Designing a minibinder against RNA polymerase

The target is RNA polymerase, possibly a single domain of it: MDDIDLVAQIGMGDKRAMHALYLRYNDAIYAFSLSRAGNPELASDCVHDTMLDVWRTAAKFQGRSSVKTWLFSIARNKLVDALRKRGKHAYVEDVPEVEDTAPNPEAAAIAAAERARLHHCLEGLSGPQRAAVRLAFLEELTYPEVAEIEAVPVGTIKTRIHHAKRALMRCLERGLRR

The starting binder is: MARRRRRRGGGGDRRRRRRELEDRMEDLLKRAVALALRPDSSGDPERDEEIRPLLRELYEALKEFNNS

Predicted complex (target, then binder):
């Protein structure tokens, strides 16, 4: 079922359509919010508050943007409000100290190291950079759509993506040096 | 004199190759990042197999770019 059809049915009070939209987007909204804020509790709250707003306002959705852009815009606004109220932490990614006792197999170790290095490089981006990269590269939104979501000029998104790509390349290049 | 024209011509070829490498590196990076960011809590080995060749090509392009 098309996203626009789901939103129309939600506007008519259809709980099955609401559940379907939630299943389709809850993970993406959570990941976006976590990338932006670095705080799992805020990201979880953002998902719930976003879906509540969708339920309450779906009847008023006029299709000026895609449903995806509309959802992420709601999420971004909820997240900004929550961050403003709580005071910002730089949410240092605090990975629990887990002893990694994994063996050192040849091919698996090489593939795991390459993927882990890419993830490490992604963690080095700023929250706004990670969010822009996620929206543009994974969610495949246009730069104008990403700018609408983040409530910034398109030029700001172009700059964020440009700097993010350069930072990722430099980080990956450091992995080539022995 | 011919050396200066050769150098100017060589500079254009080098600049074109570097631009081609930059474009390829950016495409490879975008595709690899998209795969890495896809939601997957299972540690899907097929995704690792898709990322590996992209990163290998990216590393080779980076090495060539650094030597150019």
């Amino acid at each position: 079922m098309d996203d626009i059809d789901l939103v129309a049915q939600i506007g008519m009070g259809d709980k099955r359509a609401m559940h379907a939209l939630y299943l389709r987007y809850n993970d993406a909204i959570y990941a976006f919010s976590l990338s932006r804020a670095g705080n799992p509790e805020l990201a979880s709250d953002c998902v719930h508050d976003t879906m509540l707003d969708v339920w309450r306002t779906a009847a008023k959705f006029q299709g000026r943007s895609s449903v995806k852009t509309w959802l992420f815009s709601i999420a971004r606004n909820k997240l900004v409000d929550a961050l403003r109220k709580r005071g910002k932490h730089a949410y240092v990614e605090d990975v629990p100290e887990v002893e990694d006792t994994a063996p050192n197999p040849e091919a698996a170790a090489i593939a795991a190291a390459e993927r882990a290095r890419l993830h490490h490089c992604l963690e080095g981006l700023s929250g706004p950079q990670r969010a822009a990269v996620r929206l543009a590269f994974l969610e495949e939104l246009t730069y104008p759509e990403v700018a609408e979501i983040e409530a910034v000029p398109v030029g700001t998104i172009k700059t964020r993506i440009h700097h993010a790509k350069r930072a990722l390349m430099r980080c990956l290049e450091r992995g080539l040096r022995r | 004199m011919a050396r200066r024209r050769r150098r100017r011509g060589g500079g254009g070829d080098r600049r074109r190759r570097r631009r081609e490498l930059e474009d390829r590196m950016e495409d490879l990076l975008k595709r690899a990042v998209a795969l890495a960011l896809r939601p997957d809590s299972s540690g899907d080995p097929e995704r690792d197999e898709e990322i590996r060749p992209l990163l290998r090509e990216l590393y080779e392009a980076l090495k060539e770019f650094n030597n150019s």

All structures and binding outcomes here are computed predictions, and none has been measured in an experiment.

1. Problem: Lys30, in the binder's first helix, rests against target Phe137. How does K30W compare with the starting design?

Solution: Predicted affinity increases, and K30W becomes the baseline. Trp30 keeps the Phe137 contact and also reaches target Val133, Ala164, Lys165 and Leu168, while binder Val33 loses touch with Phe137. The broad indole ring probably covers this largely nonpolar patch better than a slender, charged lysine.

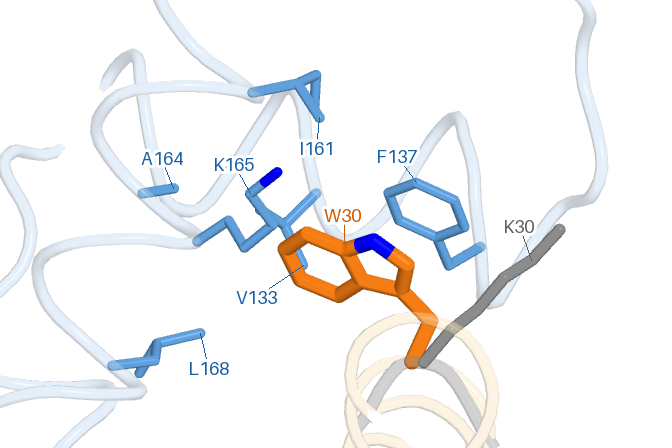
K30W, with the old side chain gray, the new one orange, and target residues including Val133, Phe137 and Leu168 blue. Only one of the repeated predictions is pictured each time, with dashes for its possible hydrogen bonds; the text follows the consensus of the predictions, so the two can differ.

2. Problem: Binder Arg4 lies in a loop and has no consistent contact with the target. What does R4F do?

Solution: The mutation is predicted to be neutral and is not kept. Phe4 finds no lasting partner either, suggesting that an aromatic ring offers little this far from the interface.

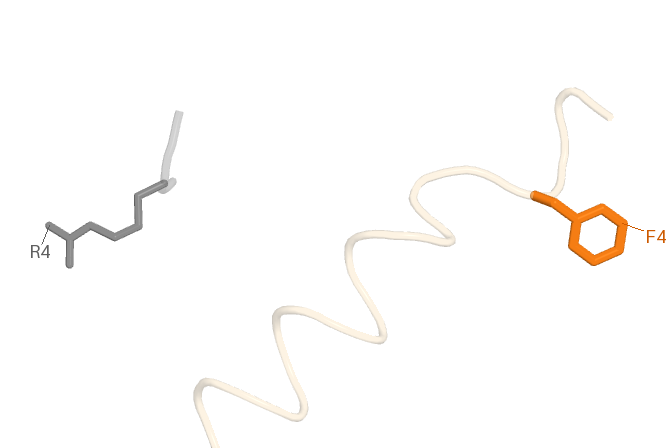
R4F, with the old binder overlaid on the new pose and no target residue near enough to show.

3. Problem: Asp48, in the binder's second helix, touches target Ala111 and forms a salt bridge with target Arg115. How does D48E fare?

Solution: It ranks about level with the baseline, which stays. Glu48 gives up Ala111 but preserves the salt bridge, so the negative charge may matter more than side-chain length.

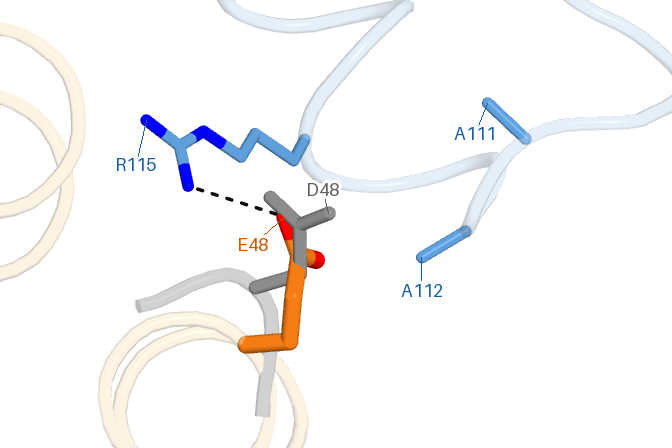
D48E beside target Ala111, Ala112 and Arg115.

4. Problem: Binder Pro39 is a loop residue with no regular partner on the target. What follows from P39G?

Solution: Predicted affinity hardly moves, and proline is retained. Gly39 is similarly unengaged. Elsewhere, binder Arg52 meets target Ala111, and binder Asp40 loses its salt bridge to target Arg115. The loop does not seem to need proline's rigidity.

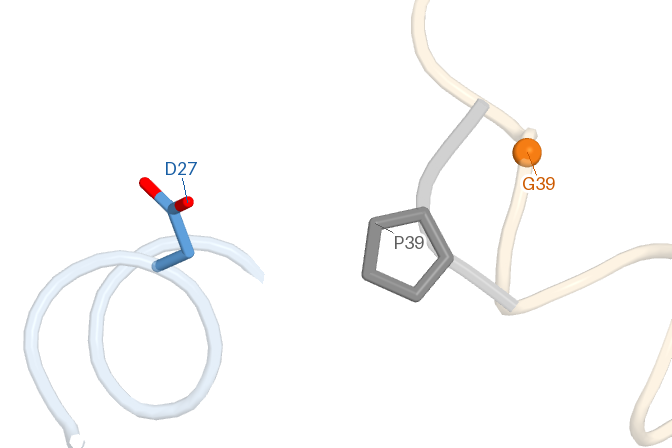
P39G, shown with target Asp27.

5. Problem: Ala36, in the binder's first helix, contacts target Leu118 and His119, with a backbone hydrogen bond to the latter. What is the effect of A36T?

Solution: By the model, the design is about as likely to bind, so the baseline stands. Thr36 lies against target His119 and Leu122, without the hydrogen bond. Binder Val33 picks up target Leu118, while binder Asp48 loses its packing with target Arg115. These exchanges may cancel out.

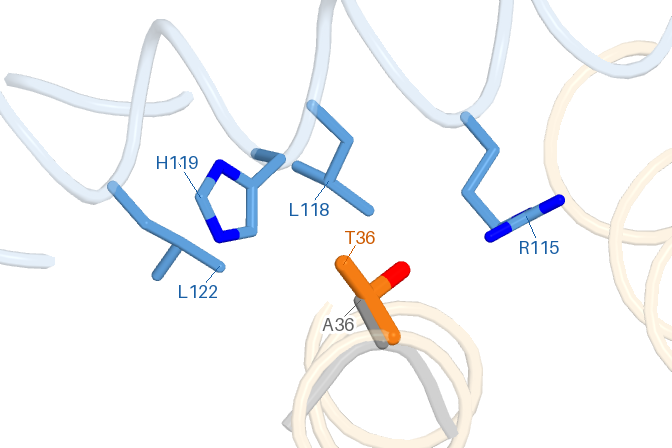
A36T among target Arg115, Leu118, His119 and Leu122.

6. Problem: Leu58, in the binder's second helix, leans on target Met169. What happens with L58S?

Solution: The mutation is predicted to weaken binding and is dropped. Ser58 only grazes Met169. Other contacts shift: binder Leu29 loses target Leu168 and binder Leu55 loses target Glu114, while gains such as binder Met25 meeting Met169 do not make up the difference. A small polar serine probably leaves unfilled the nonpolar space that leucine occupies.

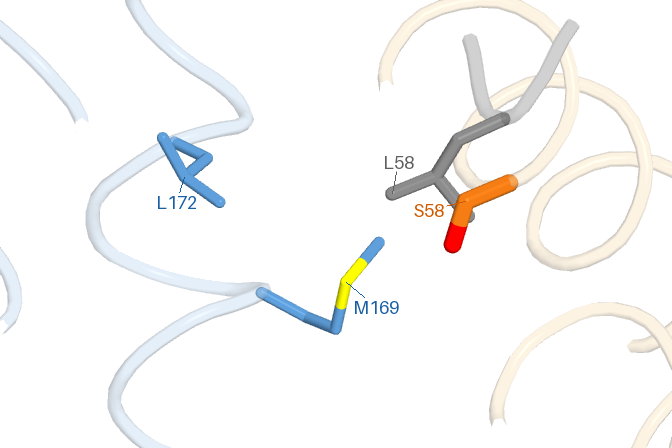
L58S near target Met169 and Leu172.

7. Problem: Lys63, in the binder's second helix, lies along target Leu176. How does K63R compare?

Solution: The ranking is essentially unchanged, and lysine stays. Arg63 holds the same contact, and binder Leu37 gains one with target Leu138. Both side chains have a hydrocarbon stem, which likely serves equally well against Leu176.

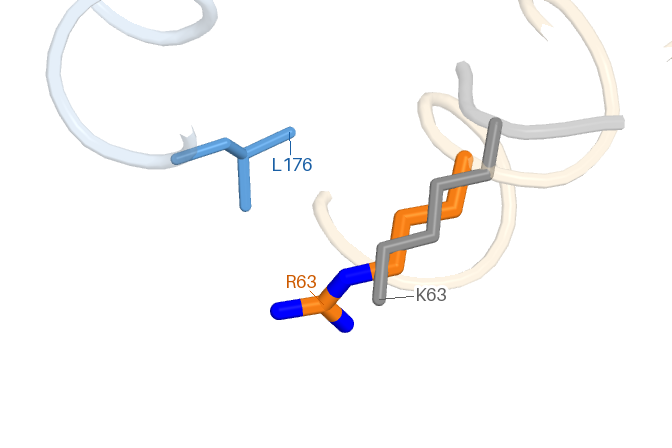
K63R next to target Leu176.

8. Problem: Asn66, late in the binder's second helix, makes a hydrogen bond to target Glu173. What does N66F bring?

Solution: Predicted affinity decreases, so Asn66 remains. Phe66 sits against Glu173 but cannot replace the hydrogen bond. Trading a polar partner for a nonpolar ring beside a carboxylate is the likely cost.

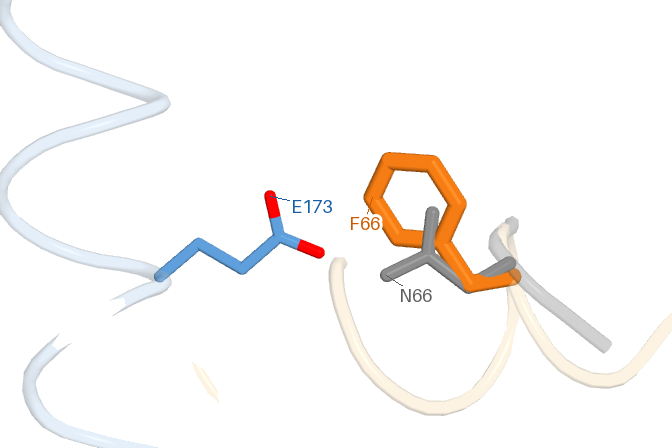
N66F alongside target Glu173.

9. Problem: Val33, in the binder's first helix, touches target Leu122. Where does V33A rank?

Solution: It ranks alongside the baseline and is not adopted. Ala33 makes only glancing contact with target Leu118 and Leu122, which suggests that valine's extra packing contributes little in this design.

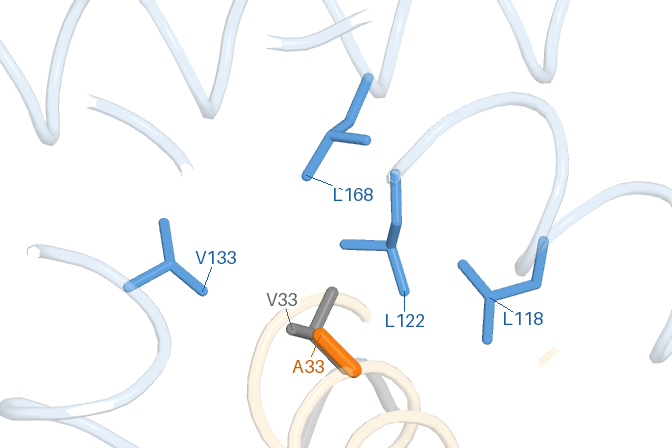
V33A with target Leu118, Leu122, Val133 and Leu168.

10. Problem: Tyr59, in the binder's second helix, contacts target Leu172 and Leu176. What comes of Y59I?

Solution: The predicted effect is neutral, leaving tyrosine in place. Ile59 retains only Leu176, and the backbone hydrogen bond between binder Leu37 and target Arg134 disappears. An aliphatic side chain seems an adequate substitute for the ring.

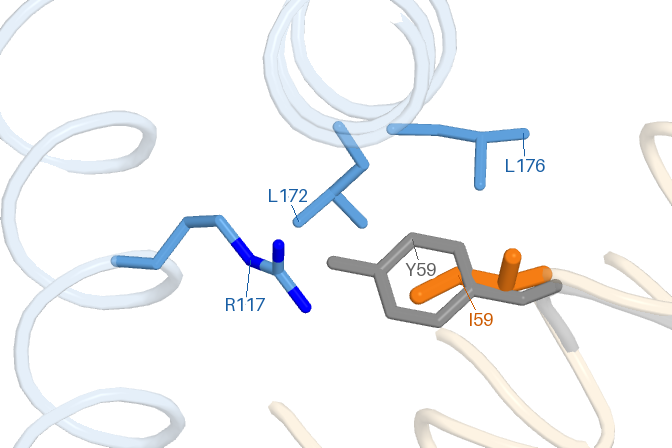
Y59I near target Arg117, Leu172 and Leu176.

11. Problem: Binder Ala36 still sits in the first helix against target Leu118 and His119. How does A36S perform?

Solution: Predicted affinity holds steady, and the baseline keeps alanine. Ser36 touches Leu118 and makes a backbone hydrogen bond with target Arg115 instead of His119. Binder Leu37 loses its backbone bond to target Arg134. Together with A36T, this suggests that several small side chains fit here.

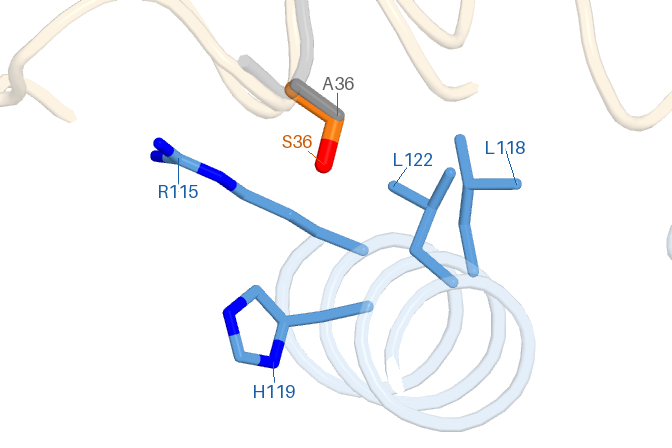
A36S among target Arg115, Leu118, His119 and Leu122.

12. Problem: Leu29, in the binder's first helix, sits among target Lys165, Leu168 and Met169. What is the result of L29K?

Solution: The mutation is predicted to be strongly deleterious and is discarded. The model cannot place this binder reliably, so its contacts cannot be read. Plausibly, lysine forces a charge into a nonpolar site, close to the like charge of Lys165.

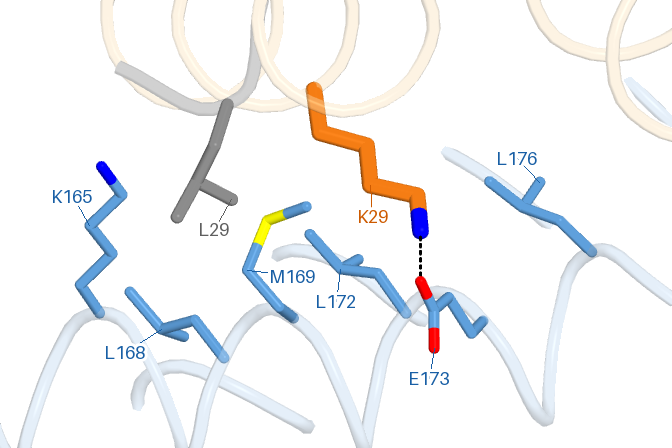
L29K with target residues including Lys165, Leu168 and Met169.

13. Problem: Arg52, in the binder's second helix, forms a salt bridge with target Glu114. What does R52Y do?

Solution: The design ranks neither better nor worse, and arginine stays. Tyr52 spreads over target Ile110, Ala111 and Glu114, while binder Tyr59 gains a hydrogen bond to Glu114. These additions may offset the missing salt bridge.

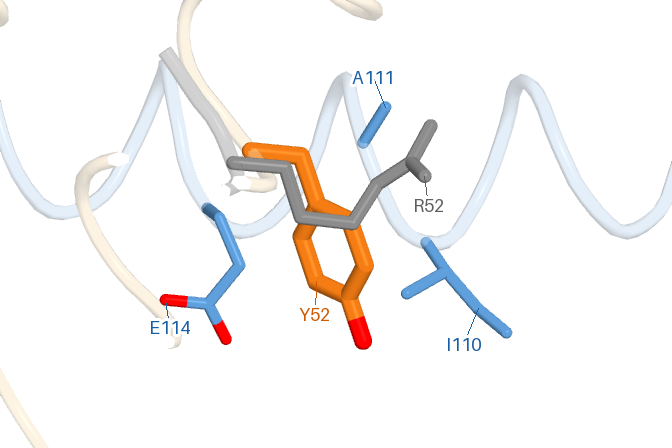
R52Y beside target Ile110, Ala111 and Glu114.

14. Problem: Leu62, in the binder's second helix, only brushes target Met169. How does L62F fare?

Solution: Predicted binding is much the same, so the mutation is left out. Phe62 reaches target Met169, Leu172, Glu173 and Leu176. The contacts do not explain why this wider coverage brings no gain.

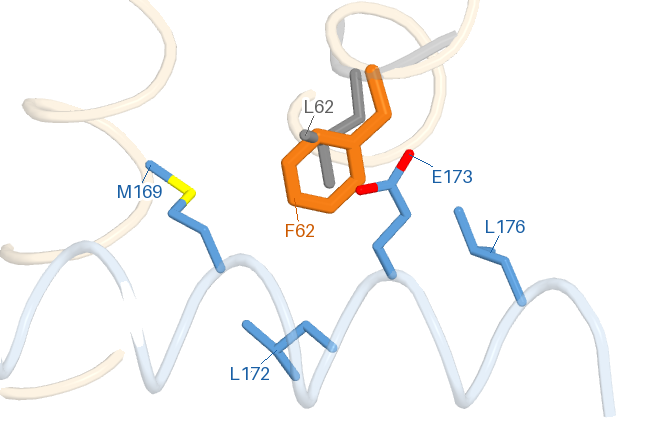
L62F with target Met169, Leu172, Glu173 and Leu176.

15. Problem: Asp40, in a binder loop, forms a salt bridge with target Arg115. What follows from D40S?

Solution: The model finds binding about equally likely, and the baseline is unchanged. Ser40 scarcely reaches Arg115. Binder Arg52 gains target Ala111, and binder Leu37 loses its backbone bond to target Arg134. The loop's salt bridge may be dispensable because binder Asp48 also pairs with Arg115.

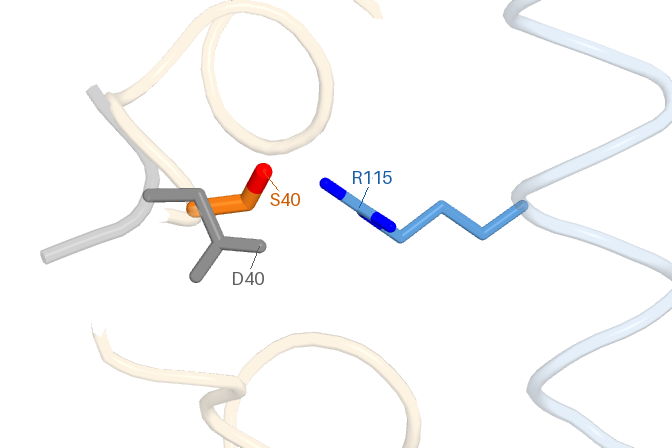
D40S near target Arg115.

16. Problem: Binder Arg52, in the second helix, remains paired with target Glu114. How does R52K compare?

Solution: It is predicted to be neutral and is not carried forward. Lys52 just skims Glu114, with no salt bridge. Binder Ala36 also loses its packing with target His119, and binder Asp40 its bridge to target Arg115. As with R52Y, the charge pair at position 52 appears optional.

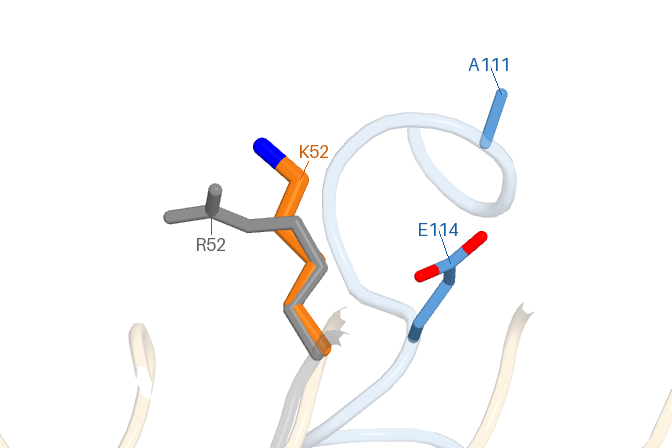
R52K beside target Ala111 and Glu114.

17. Problem: Pro53, in the binder's second helix, makes no persistent contact with the target. What is the effect of P53A?

Solution: The design ranks better, and P53A joins K30W in the baseline. Ala53 does not engage the target either. Binder Met25 gains target Met169 and binder Arg52 gains target Ala111, while binder Asp40 loses its bridge to target Arg115. Each shift also occurs in designs that do not improve, so contacts alone are a poor explanation. Proline lacks the backbone amide hydrogen used in helical hydrogen bonds, and alanine probably steadies the helix.

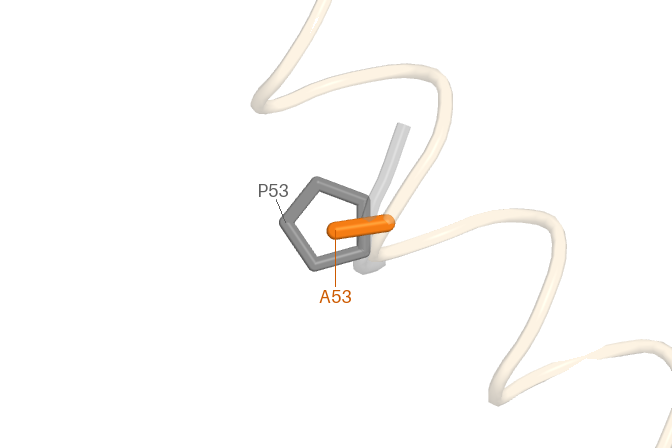
P53A, with no target residue close enough to appear.

18. Problem: Glu49, in the binder's second helix, lightly touches target Ala111. What happens with E49D?

Solution: Predicted affinity stays about the same, and glutamate is retained. Asp49 has equally faint contact with Ala111, so side-chain length seems unimportant at this edge of the interface.

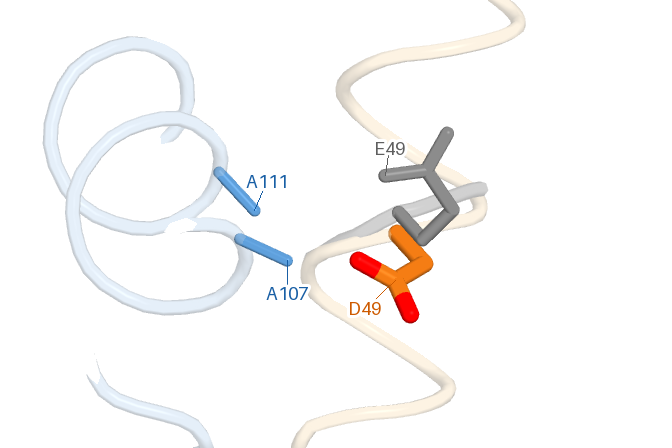
E49D near target Ala107 and Ala111.

The best design carries K30W and P53A, ranks far better than the start, and has a confidently predicted interface: MARRRRRRGGGGDRRRRRRELEDRMEDLLWRAVALALRPDSSGDPERDEEIRALLRELYEALKEFNNS

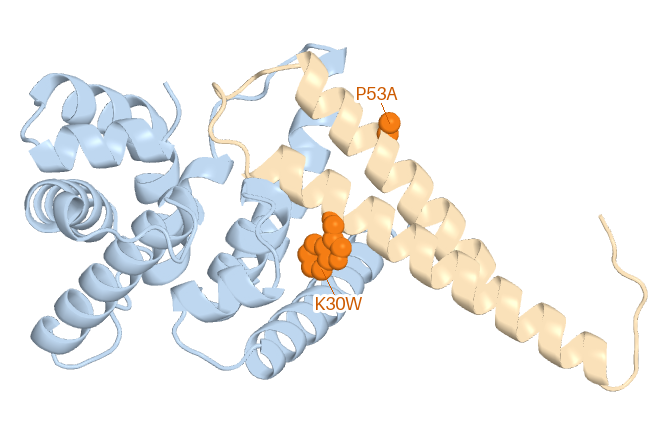
The final complex, with the target pale blue, the binder pale orange, and the K30W and P53A side chains as orange spheres.

The predictions favor a binder that covers the target's nonpolar helical surface with hydrophobic side chains. In the binder's first helix, that means leucine at 29 against target Lys165, Leu168 and Met169, and a large aromatic, tryptophan, at 30 over target Val133, Phe137 and their neighbors. In the second, it means leucine at 58 against target Met169, along with helix-friendly alanine at 53. Binder Leu37 and Leu55 add further packing, though neither is tested by mutation.

Around this core, the predictions favor a hydrogen-bonding side chain, asparagine, at binder position 66 for target Glu173. Either acidic residue at 48 pairs with target Arg115, and binder Glu26, also untested, pairs with target Lys165. Binder positions 33, 36, 40, 52, 59, 62 and 63 tolerate the substitutions tried, and extra contact alone does not ensure higher predicted affinity. The choices to avoid are serine at 58, phenylalanine at 66, proline at 53 and, above all, lysine at 29.